Redesigning a minibinder against a bacterial nuclear transport factor 2 family protein

The surface we are looking at today is a stretch of helix near the target's N-terminus, together with the exposed edge of a neighbouring beta strand. It belongs to a bacterial protein of the nuclear transport factor 2 family, and an 85-residue minibinder was modelled across it. Every structure and every effect on binding here was computed, not measured.

Target sequence: MTTAPVQVLQALLANPRDLANVKSVTTPDVTYVSLSEDNPELKRYLPWTGTNTGPEAIGRAFEGIGRAWETKAFEVREVIEQGDKVAMFGSFTYRGRQSGQEITSPFSLLAKLRDGKIHYLQFLEDTFGTSGTLGRPRS

Starting binder: DRLDLGRRFIRLGEPMRVQGELIRLFFVPRPDAERVADILRDELGDREDVTILDLSPDAPVLIKIVGESPRVERLARRLLRAARR

Computed backbone of the complex, before any changes:
Amino acid sequence: MTTAPVQVLQALLANPRDLANVKSVTTPDVTYVSLSEDNPELKRYLPWTGTNTGPEAIGRAFEGIGRAWETKAFEVREVIEQGDKVAMFGSFTYRGRQSGQEITSPFSLLAKLRDGKIHYLQFLEDTFGTSGTLGRPRS
Amino acid sequence: DRLDLGRRFIRLGEPMRVQGELIRLFFVPRPDAERVADILRDELGDREDVTILDLSPDAPVLIKIVGESPRVERLARRLLRAARR
């Protein structure tokens, strides 16, 4: 019996910092594109971004997100499935832990499955907006 | 309560809202996974708003609950009593 791609992606999103959970739903060689494929300037602010390989990279990215922001809401407004691909579009609301500022950002996710597991995942958001809610280092 | 597995047996994942419907996933560790699944199948039967997902033998079993009907909320409360963070 085959689990629908949307269910696999939902399982990932429900507990993305738990490595056992992430490994249960991804291939060992999963590609994770966080926010851009390669953006050194963005990486200075959000070190987990860029193109990454392996389930551990997904866990580290969501751990970094959790350190920077509290997630107040995550709303998927559209789901599109075709074959072994699923895309989600919606918005999330973060509150910056240092700044206290809230931002509602659009997001999109594209997951491509291989043998019932995610082998490619891309996450996009309004990086200009979310970066504006990060705290500043002490002088 | 048959689902009262003590502390640290069940974990609530990050909830999400998908096209208006609340989705909650509860993670049951392997030692308790088959027992919890059997209890739920026995008590709930075949329901569209509750799905048991066993995605890998090395990972927790997931209980997916869809919606916020009174019956779903009663089940969610039972699972939360069995869960600790």

At the start, binder residues Arg17 and Gln19 made backbone hydrogen bonds to the target's strand at Phe74 and Val76, while the binder's sheet covered the helix around the target's Gln10, Ala11 and Ala14. All mutations were in the binder, and each mutant was built on and compared with the best design so far, which I'll call the baseline.

Mutant 1. Gln19Tyr changed a binder loop residue that hydrogen-bonded through its backbone to the target's Val76 and lay against Arg77. What it did, basically, was boost predicted binding, so it became the baseline. Tyrosine kept those contacts, extended over the target's Glu78 and Val79, and hydrogen-bonded to the Val79 backbone. A ring with a polar tip probably suited this exposed strand edge. Elsewhere, binder Leu53 met the target's Gln7, and binder Met16 left the target's Ala14.

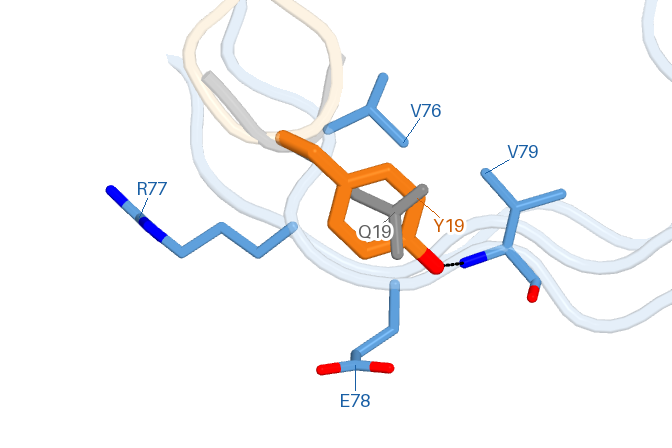
Gln19Tyr beside the target's Val76 to Val79, with the old side chain gray, the new one orange and target residues blue. Only one of the repeated predictions is pictured each time, with dashes for its possible hydrogen bonds; the discussion ignores those that don't recur across predictions.

Mutant 2. Gly13Leu added a side chain to a loop that only grazed the target's Ala14. Predicted binding strength seemed far lower than for the baseline. No reliable bound arrangement emerged, so I can only suggest that the loop needed glycine's small size or backbone freedom.

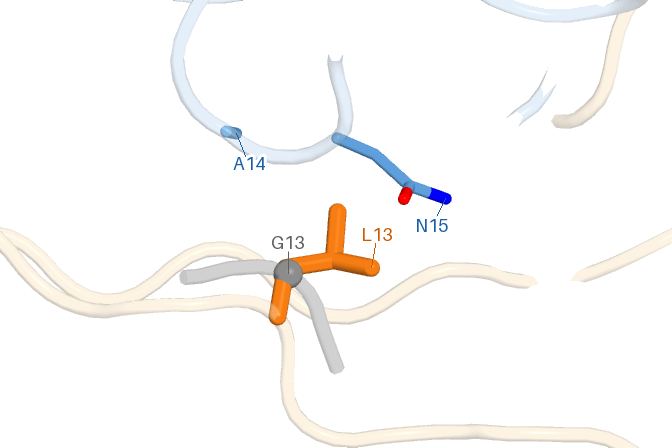
Gly13Leu near the target's Ala14 and Asn15.

Mutant 3. Here Arg11Met, Arg17His, Leu25Met and Phe27Tyr came together. Binder Arg11 had brushed the target's Asp18, and binder Arg17 had paired with the target's strand and rested on Glu75. Leu25 had covered the target's Gln10 and Ala14, and Phe27 its Ala14, Asn15 and Asn21. In the model, this mutant associated less readily than the baseline. His17 preserved the pairing, Met11 stayed peripheral, and Met25 added the target's Ala11. Tyr27 traded its contact with the target's Ala14 for a hydrogen bond to the Ala11 backbone. No single mutation could be blamed.

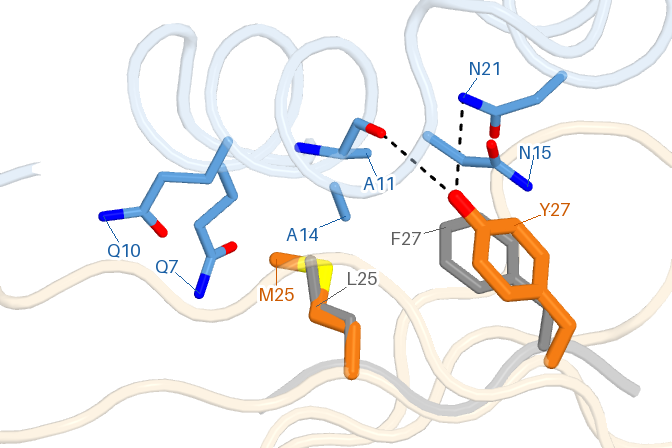
Phe27Tyr and Leu25Met with the target's Gln10, Ala11, Ala14, Asn15 and Asn21.

Mutant 4. Ala59Leu enlarged a loop residue at the fringe of the target's Ser24. The effect was to reduce predicted binding. Leucine did reach the target's Asn21, Ser24 and Val25, so more contact was not enough. Perhaps its bulk was awkward beside this partly polar patch.

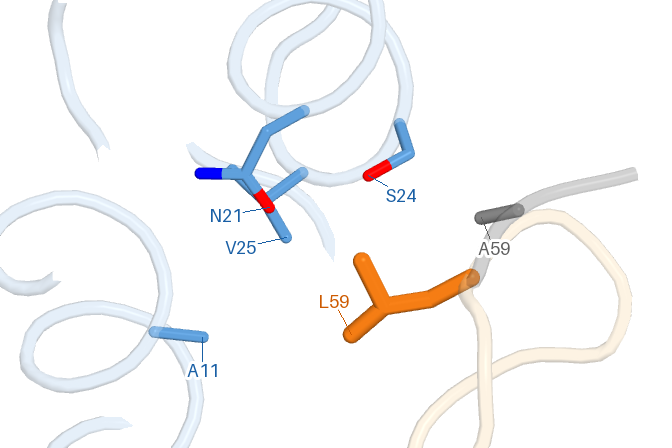
Ala59Leu facing the target's Asn21, Ser24 and Val25.

Mutant 5. This one combined Glu14Gly, Leu25Met, Leu53Asn and Leu62Ala. Binder Glu14 had rested on the target's Ala14 and shared a backbone hydrogen bond with it. The leucines had covered the target's Gln10 and Ala14, Gln7, and Ala11, respectively. Computed binding came out far weaker than the baseline's. Gly14 kept only the hydrogen bond, Asn53 hardly reached the target's Gln7, and Ala62 lost steady contact. Met25 and some unchanged residues gained contacts, but stripping away so much packing at once probably outweighed them.

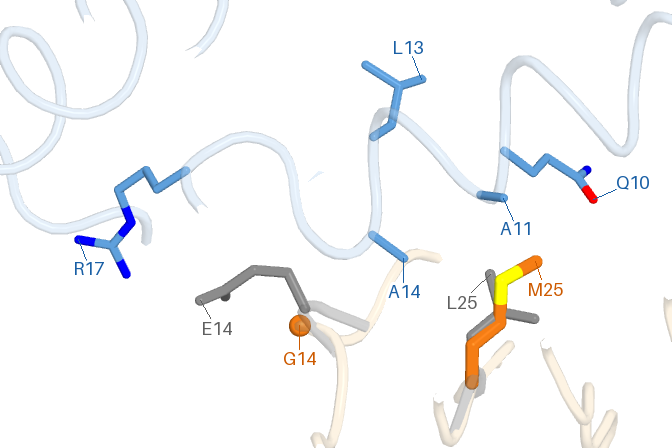
Leu25Met and Glu14Gly with the target's Gln10, Ala11, Leu13 and Ala14.

Mutant 6. Leu53Phe put a ring on a binder strand, where leucine had leaned on the target's Gln7. The variant was predicted to associate less readily than the baseline. Phenylalanine touched that same glutamine and nothing new, so the contacts did not explain the drop.

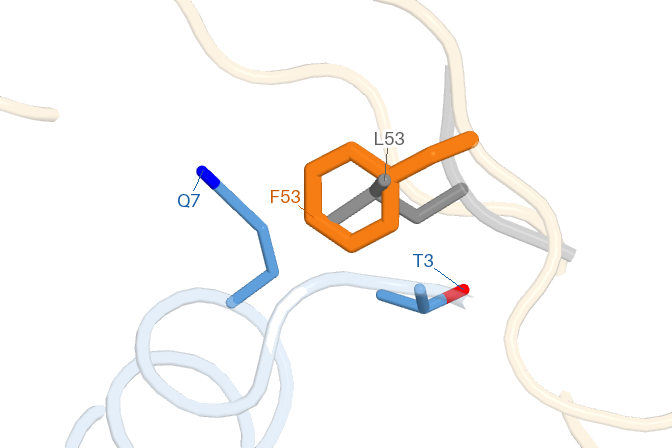
Leu53Phe near the target's Thr3 and Gln7.

Mutant 7. Leu62Phe replaced the strand residue that sat on the target's Ala11. What that did was lower the expected binding. The ring kept that contact and reached the target's Asn21, while binder Leu25 shifted from the target's Gln10 to Ala11. I would infer that leucine already filled the space and a ring disturbed its neighbours.

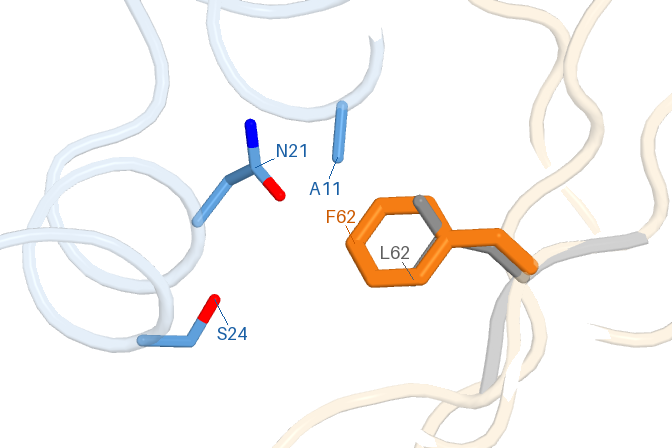
Leu62Phe with the target's Ala11, Asn21 and Ser24.

Mutant 8. Leu53Arg introduced a charge where leucine had met the target's Gln7. Modelled binding strength seemed far below the baseline's. The binder had no dependable placement from which to read contacts. Since phenylalanine had also fared worse, this spot may have preferred a nonpolar side chain of about leucine's size.

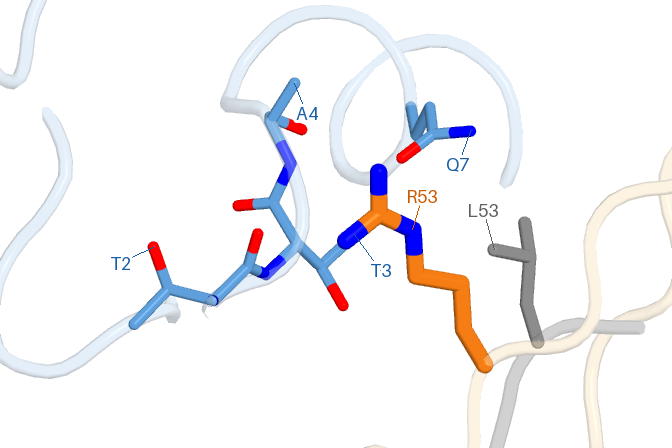
Leu53Arg, overlaid on the baseline's pose, near the target's Thr3, Ala4 and Gln7.

Mutant 9. Tyr19Trp changed the ring that spanned the target's Arg77 to Val79 and hydrogen-bonded to the Val79 backbone. In the calculation, this mutant bound less readily than the baseline. Tryptophan kept the backbone link to the target's Val76, and both touched and hydrogen-bonded to Arg77, but it lost Glu78 and Val79. Tyrosine's shape and hydroxyl apparently mattered more than sheer aromatic area.

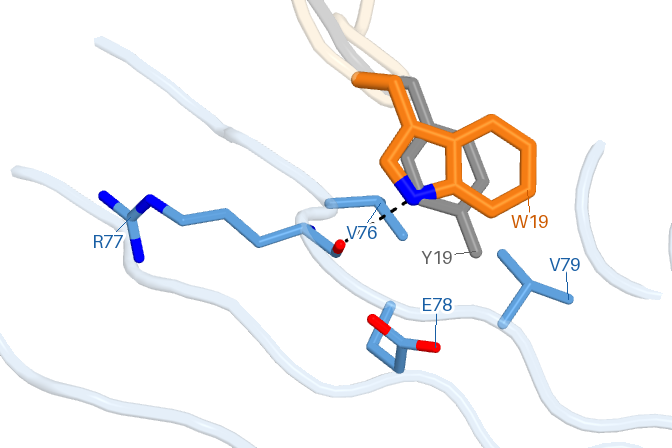
Tyr19Trp along the target's Val76, Arg77, Glu78 and Val79.

Mutant 10. Gly67Arg altered a loop residue with no lasting target contact. It weakened predicted binding. Arginine found no partner either, although binder Leu25 slipped off the target's Gln10. Any effect was presumably indirect, perhaps through the shape of the loop.

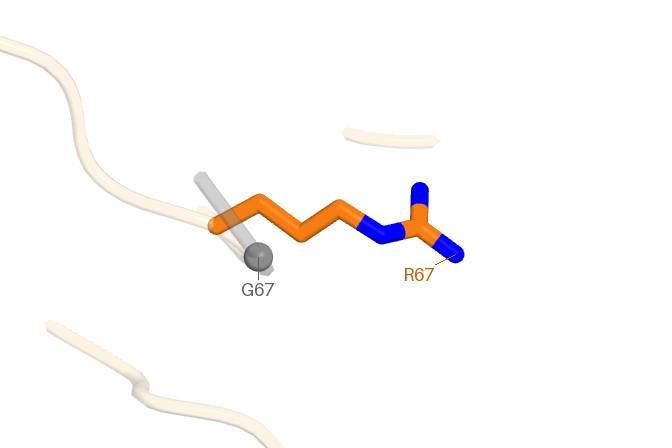
Gly67Arg, with no target residue close enough to be drawn.

Mutant 11. Glu14Lys, Val18Ala, Leu25Lys and Leu55Phe were made together. The original residues had lain on the target's Ala14, Val76, Gln10 and Ala14, and Thr3, respectively. Expected binding strength was far lower than for the baseline, and the model could not settle on a complex. A charge over the target's Ala14 and a smaller side chain against its Val76 were plausible liabilities, but neither was tested alone.

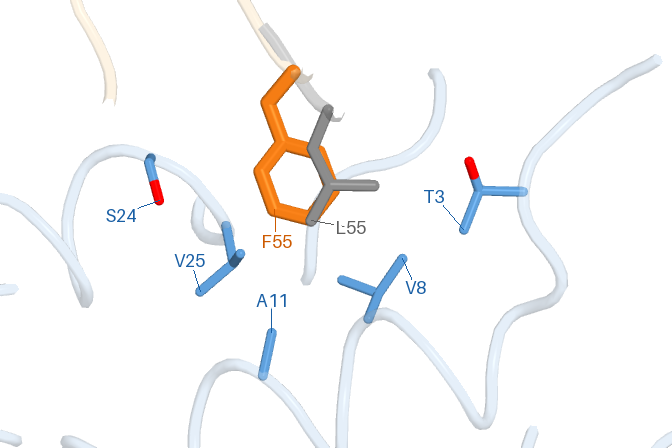
Leu55Phe, overlaid on the baseline's pose, near the target's Thr3, Val8, Ser24 and Val25.

Mutant 12. This mutant carried Arg11Leu, Glu14Pro, Arg17Lys and Ala59Lys. Binder Arg11 and Ala59 had skimmed the target's Asp18 and Ser24, while binder Glu14 and Arg17 had made backbone hydrogen bonds to the target's Ala14 and its strand. The variant was predicted to associate far less readily than the baseline. Its position on the target was uncertain. Proline may have distorted a loop that bound through its backbone, though any of the mutations could have contributed.

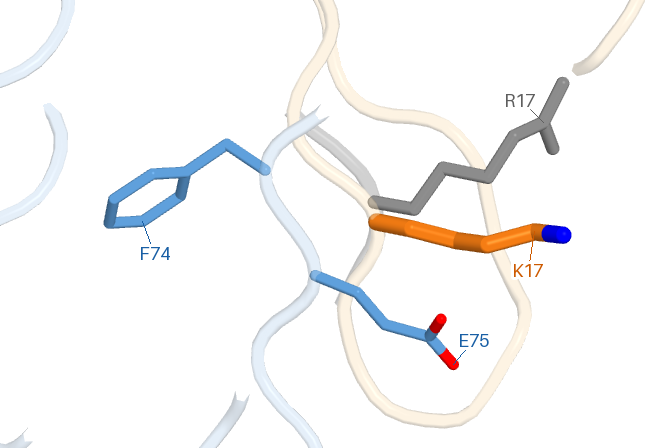
Arg17Lys beside the target's Phe74 and Glu75.

Mutant 13. Val18Ile added a carbon to the strand residue resting on the target's Val76. What it did, basically, was leave predicted binding about where it was, and the baseline kept valine. Isoleucine also reached the target's Gln10, and binder Met16 regained the target's Ala14. Either branched side chain seemed to fit.

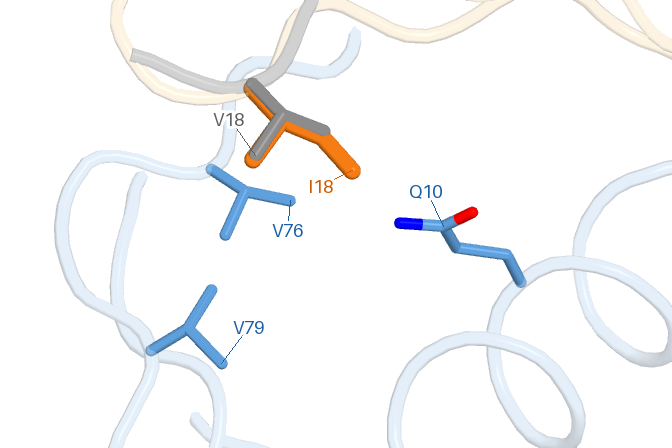
Val18Ile with the target's Gln10, Val76 and Val79.

Mutant 14. Leu25Phe changed the strand residue lying over the target's Gln10 and Ala14. Computed binding strength seemed higher than for the baseline, and the mutation was carried forward alongside Tyr19. Phenylalanine had the same partners, so no new contact explained the gain. A flat ring may simply have covered the small alanine and the glutamine's carbon chain more snugly.

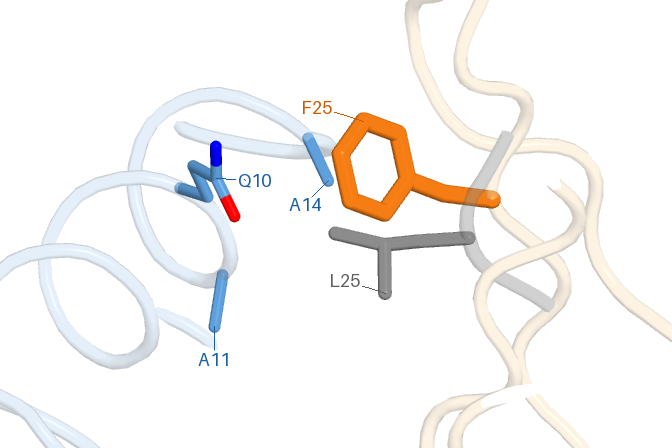
Leu25Phe over the target's Gln10, Ala11 and Ala14.

Mutant 15. Leu12Met swapped a loop residue that had no consistent contact with the target. The modelled mutant associated less readily than the baseline. Methionine stayed out of the interface too, leaving the result unexplained by contacts.

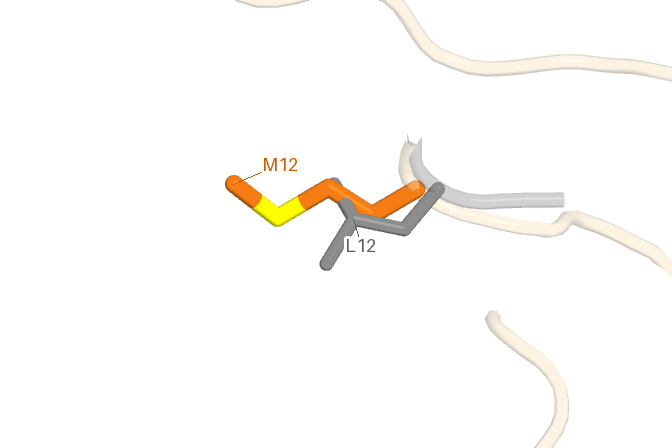
Leu12Met, with no target residue near enough to be shown.

Mutant 16. Leu62Tyr placed a polar ring where leucine had covered the target's Ala11. It sharply reduced predicted binding. Yet tyrosine touched the target's Ala11 and Asn21 and hydrogen-bonded to Asn21 and Ser24, while binder Phe25 picked up the target's Ala11. As with phenylalanine, the ring was probably too bulky, and the new hydrogen bonds did not compensate.

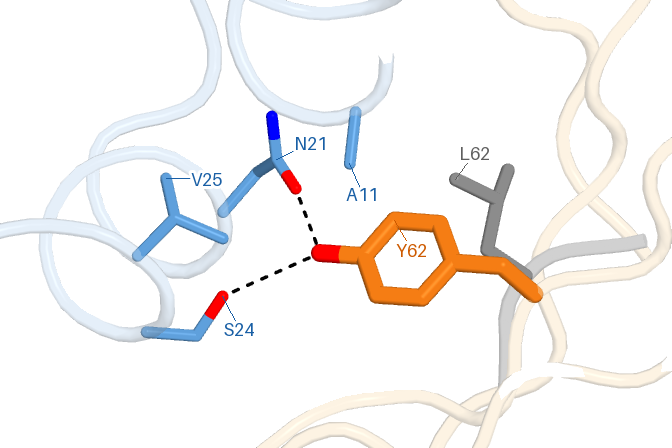
Leu62Tyr with the target's Ala11, Asn21, Ser24 and Val25.

Mutant 17. Glu14Ser, Ile23Glu, Ile39Leu and Ile52Val arrived as a set. Binder Glu14 had touched and backbone-bonded to the target's Ala14, Ile23 had only grazed the target's Gln10, and Ile39 and Ile52 had made no steady contact. Predicted binding strength rose above the baseline's, and the whole set was kept. Ser14 preserved the old contacts, Glu23 hydrogen-bonded to the target's Gln10, and Leu39 and Val52 remained outside the interface. Binder Met16 gained the target's Phe74, while binder Arg11 lost a salt bridge to the target's Asp18. A carboxylate is a natural partner for a glutamine amide, but its share of the gain was not isolated.

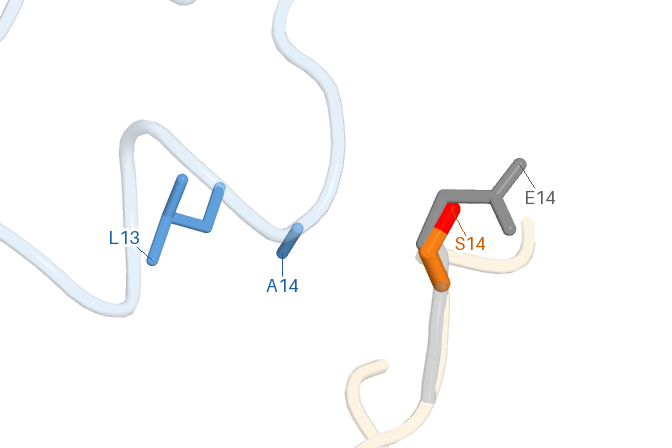
Glu14Ser beside the target's Leu13 and Ala14.

That made mutant 17 the best design overall, carrying Glu14Ser, Gln19Tyr, Ile23Glu, Leu25Phe, Ile39Leu and Ile52Val. It was predicted to bind far better than the starting design, with a confidently modelled interface.

Final binder: DRLDLGRRFIRLGSPMRVYGELERFFFVPRPDAERVADLLRDELGDREDVTVLDLSPDAPVLIKIVGESPRVERLARRLLRAARR

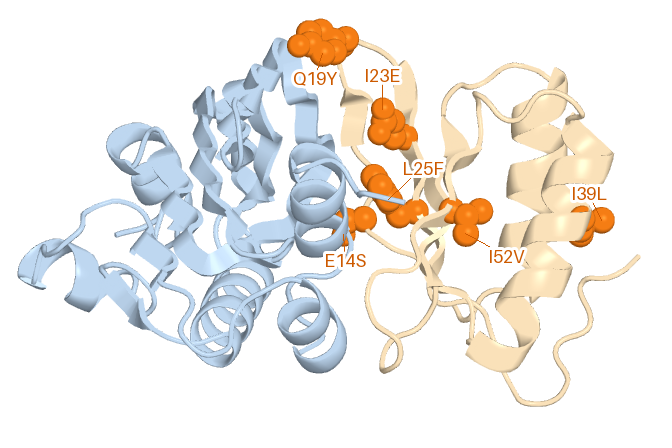
The whole final complex, with the target pale blue, the binder pale orange and the side chains that differ from the start as orange spheres.

So what did this target want? Along its strand, the predictions favored backbone pairing from binder positions 17 and 19, valine or isoleucine at 18, and tyrosine at 19 to reach the target's Val79. Over its helices, they favored phenylalanine at binder position 25 and leucines at 53 and 62, with Met16 and Phe27 completing the nonpolar cover. The best design also held the target's Ala14 with Ser14, and offered the target's Gln10 hydrogen bonds from Glu23 and Lys64, though none of these was tested alone.

The predictions went against rings at binder positions 53 and 62, arginine at 53, tryptophan at 19, leucine at 59, methionine at 12, and the replacements tried for Gly13 and Gly67. They favored a side chain that fitted its place over one that merely touched more of the target.